Engineer: The target is an archaeal NTP transferase domain-containing protein, possibly just one domain of it, and the binder is a nanobody, numbered sequentially along its chain.

Target sequence: MLGIVMAGGRSSRMGFEKQLINFGGLTLLDIACNAIMDAGLTCLVAVSKNAPKTMEYAISRYNCIITPGNGYSMDVSFILNLVGSPLITVPSDLPFIKKDHVLSMMRNFTGKSMAGVLLRDGKIVYTGINIVSNSIFDHLYFFEDYSLSLNLNTVKDLEILMKSI

Starting nanobody: QVQLQESGGGLVQPGGSLRLSCTASESTFELTAMGWYRQISGKERELVARIRFGDGSTDYSDSVKGRFTITRDNTKNTVYLQMNSLKRGDTAVYYCNAIFEKGPFELRIWGQGTQVTVSS

The predicted pose of the binder on its target:
């Protein structure tokens, strides 16, 4: 199974691409790539002109696919047709993503596209960790590790947490 | 899956020569460029040499010009790096890199790396 780090997302701030935010001496991009590679998968980083600093960083370090940056669904559908199924896709904004999250998704894969989610306050929250075998998500996998709910918007919260340890 | 097969590294004395080779597997993407980067211990990967398949144009880093030559086997997806007049400063891991294109998409693939050690 090929692992794809989705890293071509548009930054809302000039010069500050969330994929390159450092946590624990690694970029969020590196953390996502490590989760895939530590799970024993081949890693491919999807980058685009929408995140040019991330693209420059990634192309010198990782196997990359440069996409038009037309959004997750369009880019993943095209990648799936080019390189085959199934794919596991991970976002580049989860500071606590680990190989165990990737492995648990793979162990529960039945051949149908599957979205990794959390149940939070009775609501389904999508993590962005997905296995894609077609264009339709038929199944949900419920993670129990709620550290996956932390993303770019919680970077300040992570700094507070790290200080409280 | 696209893969790169690398060979030709090793230990050589200063002033010696080595020849690296890299073969790209077949792909539905069009292979448009291949080259070599190197990583000197403690540094970022840097371009050494690249050849473009469209027009045969080449790029060399200044540190290797006149000593290294990149060539292509037109009948295969294979490039060679002839490394002459090797210096201790050329000691590095050498990575093959291939660029493939299909429509608006570009695929950039790295080899596993080949150690070159220049030492007496």
């Amino acid at each position: 199974m090929l692992g794809i780090v989705m890293a071509g997302g548009r930054s809302s701030r000039m010069g500050f691409e969330k994929q390159l935010i450092n946590f624990g001496g690694l970029t969020l991009l590196d953390i996502a790539c490590n989760a895939i590679m530590d799970a024993g998968l081949t890693c491919l980083v999807a980058v685009s002109k929408n995140a040019p600093k991330t693209m420059e960083y990634a192309i010198s370090r990782y196997n990359c696919i440069i996409t038009p940056g037309n959004g997750y669904s369009m880019d993943v559908s095209f990648i799936l047709n080019l390189v085959g199924s199934p794919l596991i896709t991970v976002p580049s904004d989860l500071p606590f993503i680990k190989k165990d999250h990737v492995l648990s998704m793979m162990r529960n894969f039945t051949g149908k596209s599957m979205a990794g989610v959390l149940l939070r306050d009775g609501k389904i929250v999508y993590t962005g960790i997905n296995i894609v075998s077609n264009s339709i998500f038929d199944h949900l996998y419920f993670f129990e590790d709620y550290s996956l709910s932390l993303n770019l918007n919680t970077v300040k919260d992570l700094e507070i947490l790290m200080k409280s340890i | 899956q696209v893969q790169l097969q690398e060979s030709g590294g090793g230990l050589v004395q200063p002033g010696g020569s080595l020849r690296l080779s890299c073969t790209a597997s077949e792909s539905t993407f069009e292979l448009t460029a291949m080259g070599w980067y190197r990583q000197i211990s403690g540094k970022e990967r840097e371009l050494v040499a690249r050849i473009r398949f469209g027009d045969g144009s080449t790029d060399y880093s200044d540190s290797v010009k006149g000593r290294f030559t990149i060539t292509r086997d037109n009948t295969k997806n294979t490039v060679y790096l002839q490394m002459n007049s090797l210096k201790r400063g050329d000691t590095a891991v050498y990575y093959c890199n291939a660029i493939f294109e299909k429509g608006p998409f570009e695929l950039r693939i790295w080899g596993q790396g080949t150690q070159v050690t220049v030492s007496s």

What does the site look like?

Analyst: It centers on a target strand, C64 to T67, flanked by loop residues Y62, N63 and P68. Nearby are L44 on another strand and helical residues including I59, R61, D75, F78 and L82. The nanobody's CDR3 runs alongside, with E106 and R108 making backbone hydrogen bonds to target I66 and C64. All structures and binding outcomes here are computed from models of the complex, not measured.

Engineer: What does the first round, F29L in CDR1 with E106Y in CDR3, do?

Analyst: It is predicted to bind far more weakly. Binder F29 rests on target L82 and E106 pairs with I66, but the variant has no reliable placement, so neither swap can be singled out. The start remains the baseline.

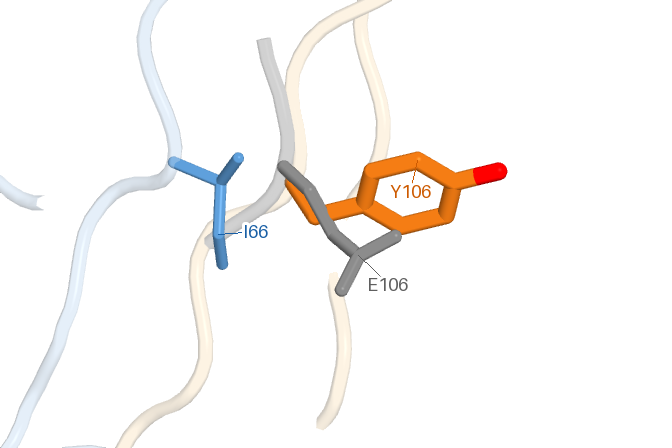
E106Y near target I66, with the old side chain gray, the new one orange and target residues blue. Here and below, any dashes link polar atoms that lie close in one sampled model; the description keeps to bonds found in a majority of the models.

Engineer: And T28K with R108I?

Analyst: That pair is expected to help and becomes the baseline. Binder T28 only grazes target L82, whereas K28 hydrogen-bonds to the backbone of N81, and F29 gains contact with I65. Like the arginine, I108 bonds to target C64 and lies against I59 and I66. An uncharged side chain plausibly suits those isoleucines better, though either swap could be responsible.

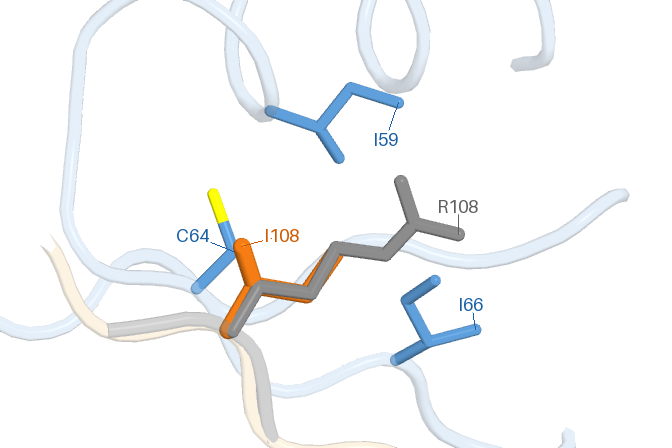
R108I beside target I59, C64 and I66.

Engineer: What about F29L, P104G and I108L?

Analyst: Predicted binding is about unchanged, so the baseline stays. Binder L29 keeps target L82 but loses I65, G104 merely brushes P68 where proline sat against it, and L108 keeps I59 and the C64 bond but loses I66. Since F29L is tolerated here, E106Y looks the likelier problem in round one.

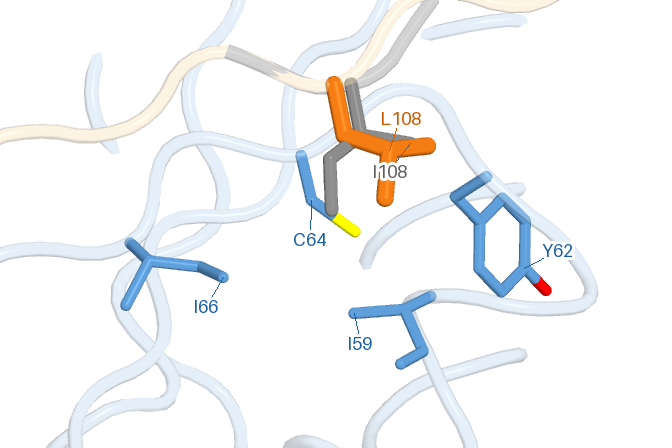
I108L with target I59, Y62, C64 and I66.

Engineer: How do F105L and L107Y fare in CDR3?

Analyst: The variant is expected to be a much weaker binder. Binder F105 spans target I65, T67, P68 and F78, while leucine reaches only F78 and L82. Y107 still meets L44, but the K28 bond and the contact of F29 with I65 disappear. Losing the broad ring at 105 is a plausible cause.

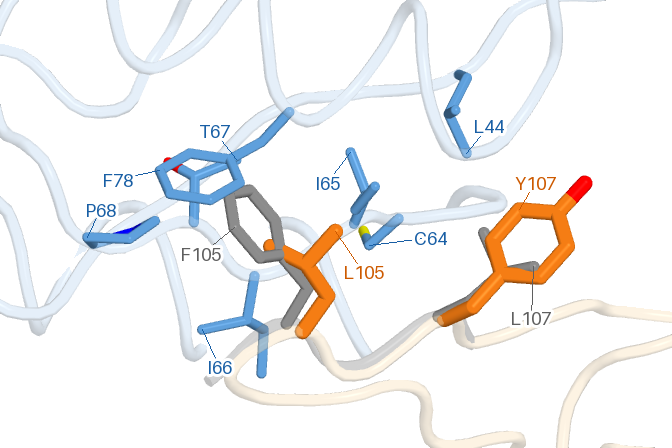
F105L and L107Y amid target L44, I65, T67, P68 and F78.

Engineer: Suppose the swaps are F105P, E106D and L107I.

Analyst: They are expected to hurt badly. No dependable complex emerges to compare with the baseline's contacts at target I65 to P68 and L44. Proline removes the ring and restricts the backbone beside the strand pairing, which may matter.

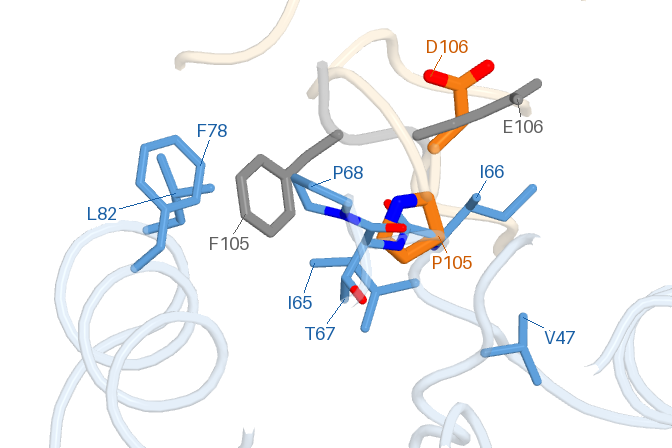
F105P and E106D overlaid on the baseline pose, near target I65 to P68 and F78.

Engineer: What happens with F105I and I108D?

Analyst: Binding is predicted to be far weaker, and the binder's position is uncertain. The ring at 105 is gone, and a charged aspartate replaces the isoleucine lying against target I59 and I66. Either could be costly.

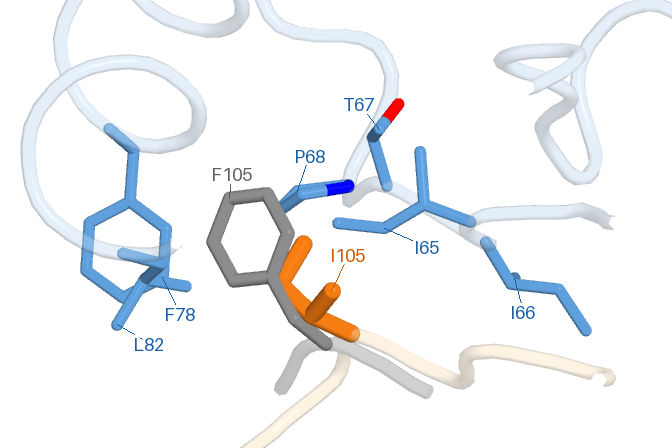
F105I superimposed on the baseline pose, by target I65, T67, P68 and F78.

Engineer: And F29N with I108L?

Analyst: This design is predicted to bind much more weakly, with no trustworthy arrangement. I108L is tolerated in round three, so suspicion falls on binder N29, a polar replacement for a ring that touches target I65 and L82.

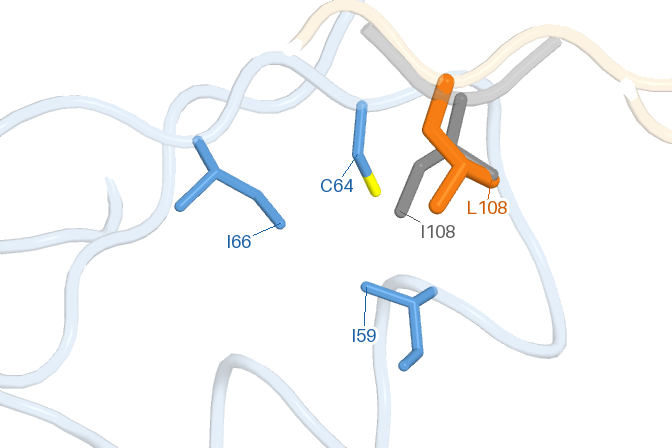
I108L next to target I59, C64 and I66.

Engineer: What comes of L31I, K102L and F105Y?

Analyst: The result is predicted to bind more tightly and takes over as baseline. Binder Y105 keeps the phenylalanine's contacts and adds a hydrogen bond to target D75, as its hydroxyl allows. Where K102 touches L82, leucine also reaches F78, a sensible hydrophobic match. Residue 31 has no stable contact before or after. The gain belongs to the set, and comes despite losing the K28 bond, F29's contact with I65 and L107's packing against L44.

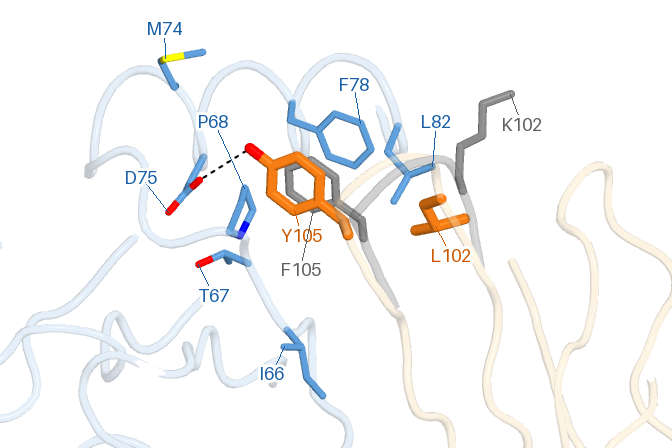
F105Y and K102L among target T67, P68, D75, F78 and L82.

Engineer: How about L107R and I109V?

Analyst: Expect a far weaker binder, for which the model finds no convincing fit. In the baseline, binder L107 skims target L44, C64 and I65, and I109 leans on N63. Arginine may sit poorly by that nonpolar patch, but the valine could contribute too.

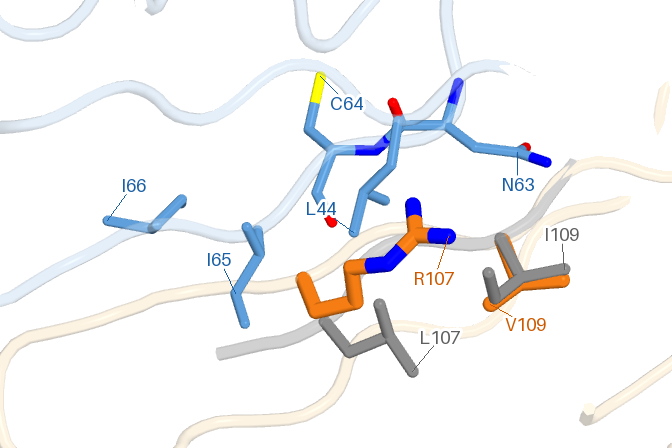
L107R and I109V placed on the baseline pose, near target L44, N63, C64 and I65.

Engineer: What do L102F, E106D and I109L do?

Analyst: They are expected to hurt. Binder F102 keeps target L82 but loses F78, and Y105 no longer packs against D75. D106 and L109 preserve their predecessors' contacts with I66 and N63. Perhaps the larger ring fits less well beside Y105.

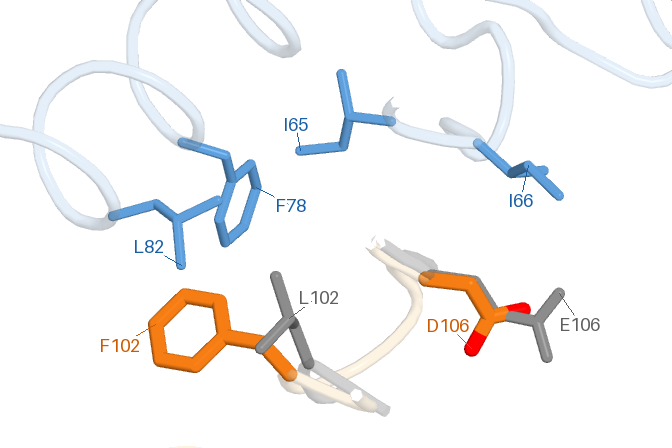
E106D and L102F with target I65, I66, F78 and L82.

Engineer: And Y105N, L107Y and I108L together?

Analyst: That combination is predicted to bind far more weakly, and its placement is unresolved. Asparagine can hydrogen-bond, but it is probably too small to cover target I65, T67, P68 and F78 as tyrosine does. The other swaps cloud the attribution.

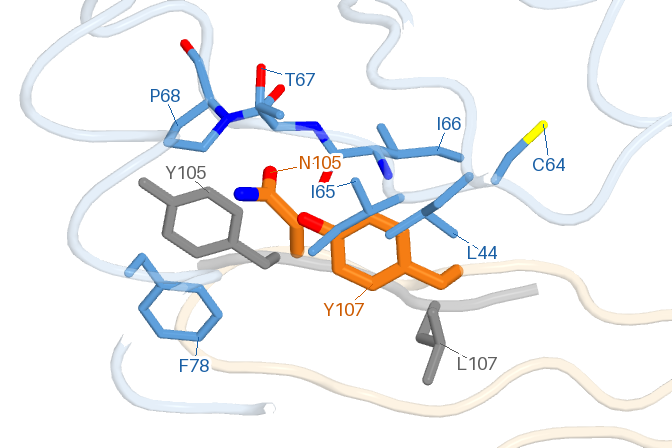
Y105N and L107Y laid over the baseline pose, near target L44, I65 to P68 and F78.

Engineer: What about L102Y, E106W and L107V?

Analyst: They are expected to make a much weaker binder. Yet binder Y102 retains target F78 and L82, W106 retains the I66 pairing, and V107 now sits against I65. I108 loses I66, but the contacts hardly explain so large a drop.

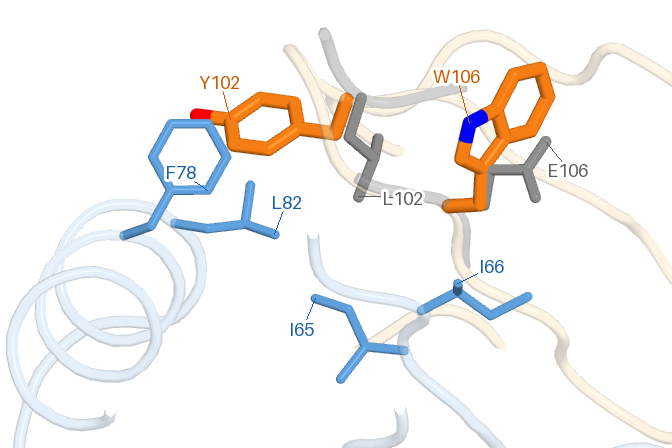
E106W and L102Y beside target I65, I66, F78 and L82.

Engineer: Where do P104V, Y105V and L107W lead?

Analyst: To much weaker predicted binding, without a credible complex. Binder 104 and 107 touch the target only lightly in the baseline, while valine at 105 gives up both the ring and the hydroxyl for target D75. Tryptophan might also crowd the strand.

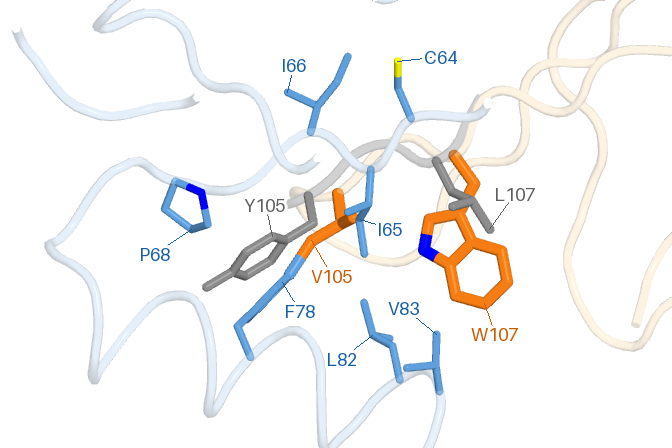
Y105V and L107W by target C64, I65, I66, P68 and F78.

Engineer: And Y105N with I109Q?

Analyst: The pair is expected to hurt severely, leaving no well-defined binding position. Glutamine replaces the isoleucine against target N63, and binder 105 again loses its ring. Every design lacking that ring fares far worse, although each carries other swaps.

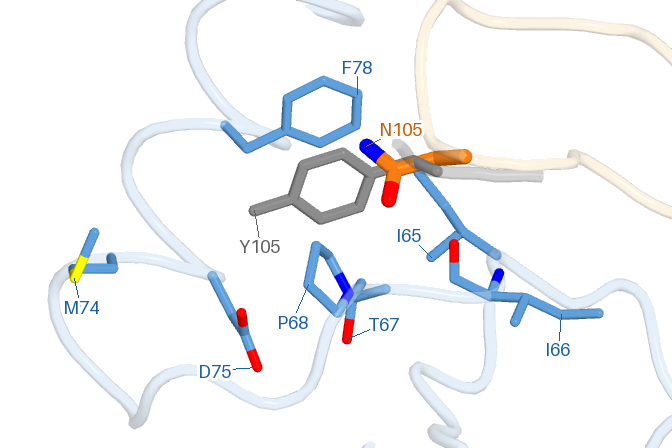
Y105N among target I65, T67, P68, D75 and F78.

Engineer: What do E30P, E101R and P104D do?

Analyst: This variant is expected to be a stronger binder and becomes the baseline. Binder D104 settles against target P68, which the proline by now only grazes. Positions 30 and 101 make no lasting target contact before or after. Altered loop shape or charge might contribute, but the contacts say little about why.

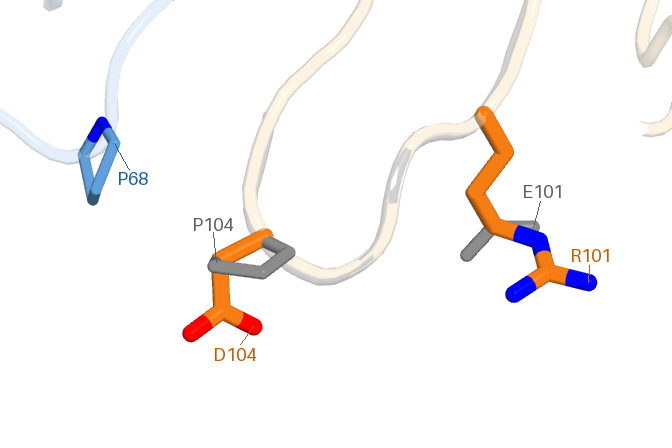
P104D and E101R, with target P68.

Engineer: Which design comes out best overall?

Analyst: That last one, predicted to bind far more tightly than the start, with a confidently modeled interface. It carries T28K, E30P, L31I, E101R, K102L, P104D, F105Y and R108I.

Final nanobody: QVQLQESGGGLVQPGGSLRLSCTASESKFPITAMGWYRQISGKERELVARIRFGDGSTDYSDSVKGRFTITRDNTKNTVYLQMNSLKRGDTAVYYCNAIFRLGDYELIIWGQGTQVTVSS

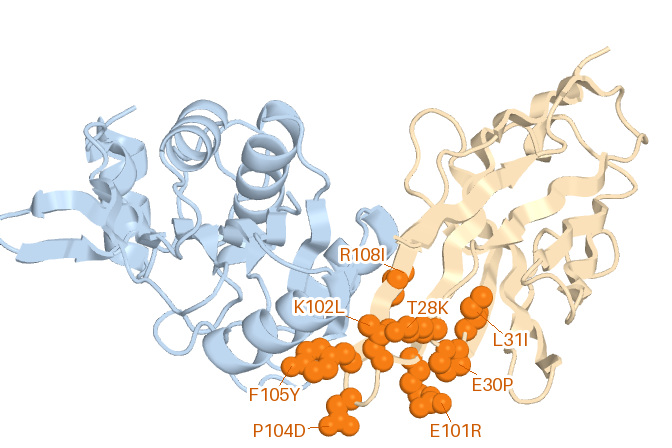
The final complex, with the target pale blue, the binder pale orange and side chains that differ from the start as orange spheres.

Engineer: So what does this target want from a binder?

Analyst: The predictions favor a CDR3 whose backbone pairs with target I66 and C64 through binder 106 and 108. They favor an aromatic ring at 105, with tyrosine reaching target D75, and aliphatic side chains at 102, against F78 and L82, and at 108, against I59 and I66. Binder 29 appears to need a hydrophobic residue for L82, while D104 and I109 meet P68 and N63.

Two framework residues, never varied, also hold the modeled interface: binder E44 forms a salt bridge with target R61, and W110 hydrogen-bonds to the target around I59, Y62 and N63. With the caution that swaps always come in groups, the predictions disfavor nonaromatic residues at 105, asparagine at 29, aspartate at 108, and large aromatics at 102, 106 or 107.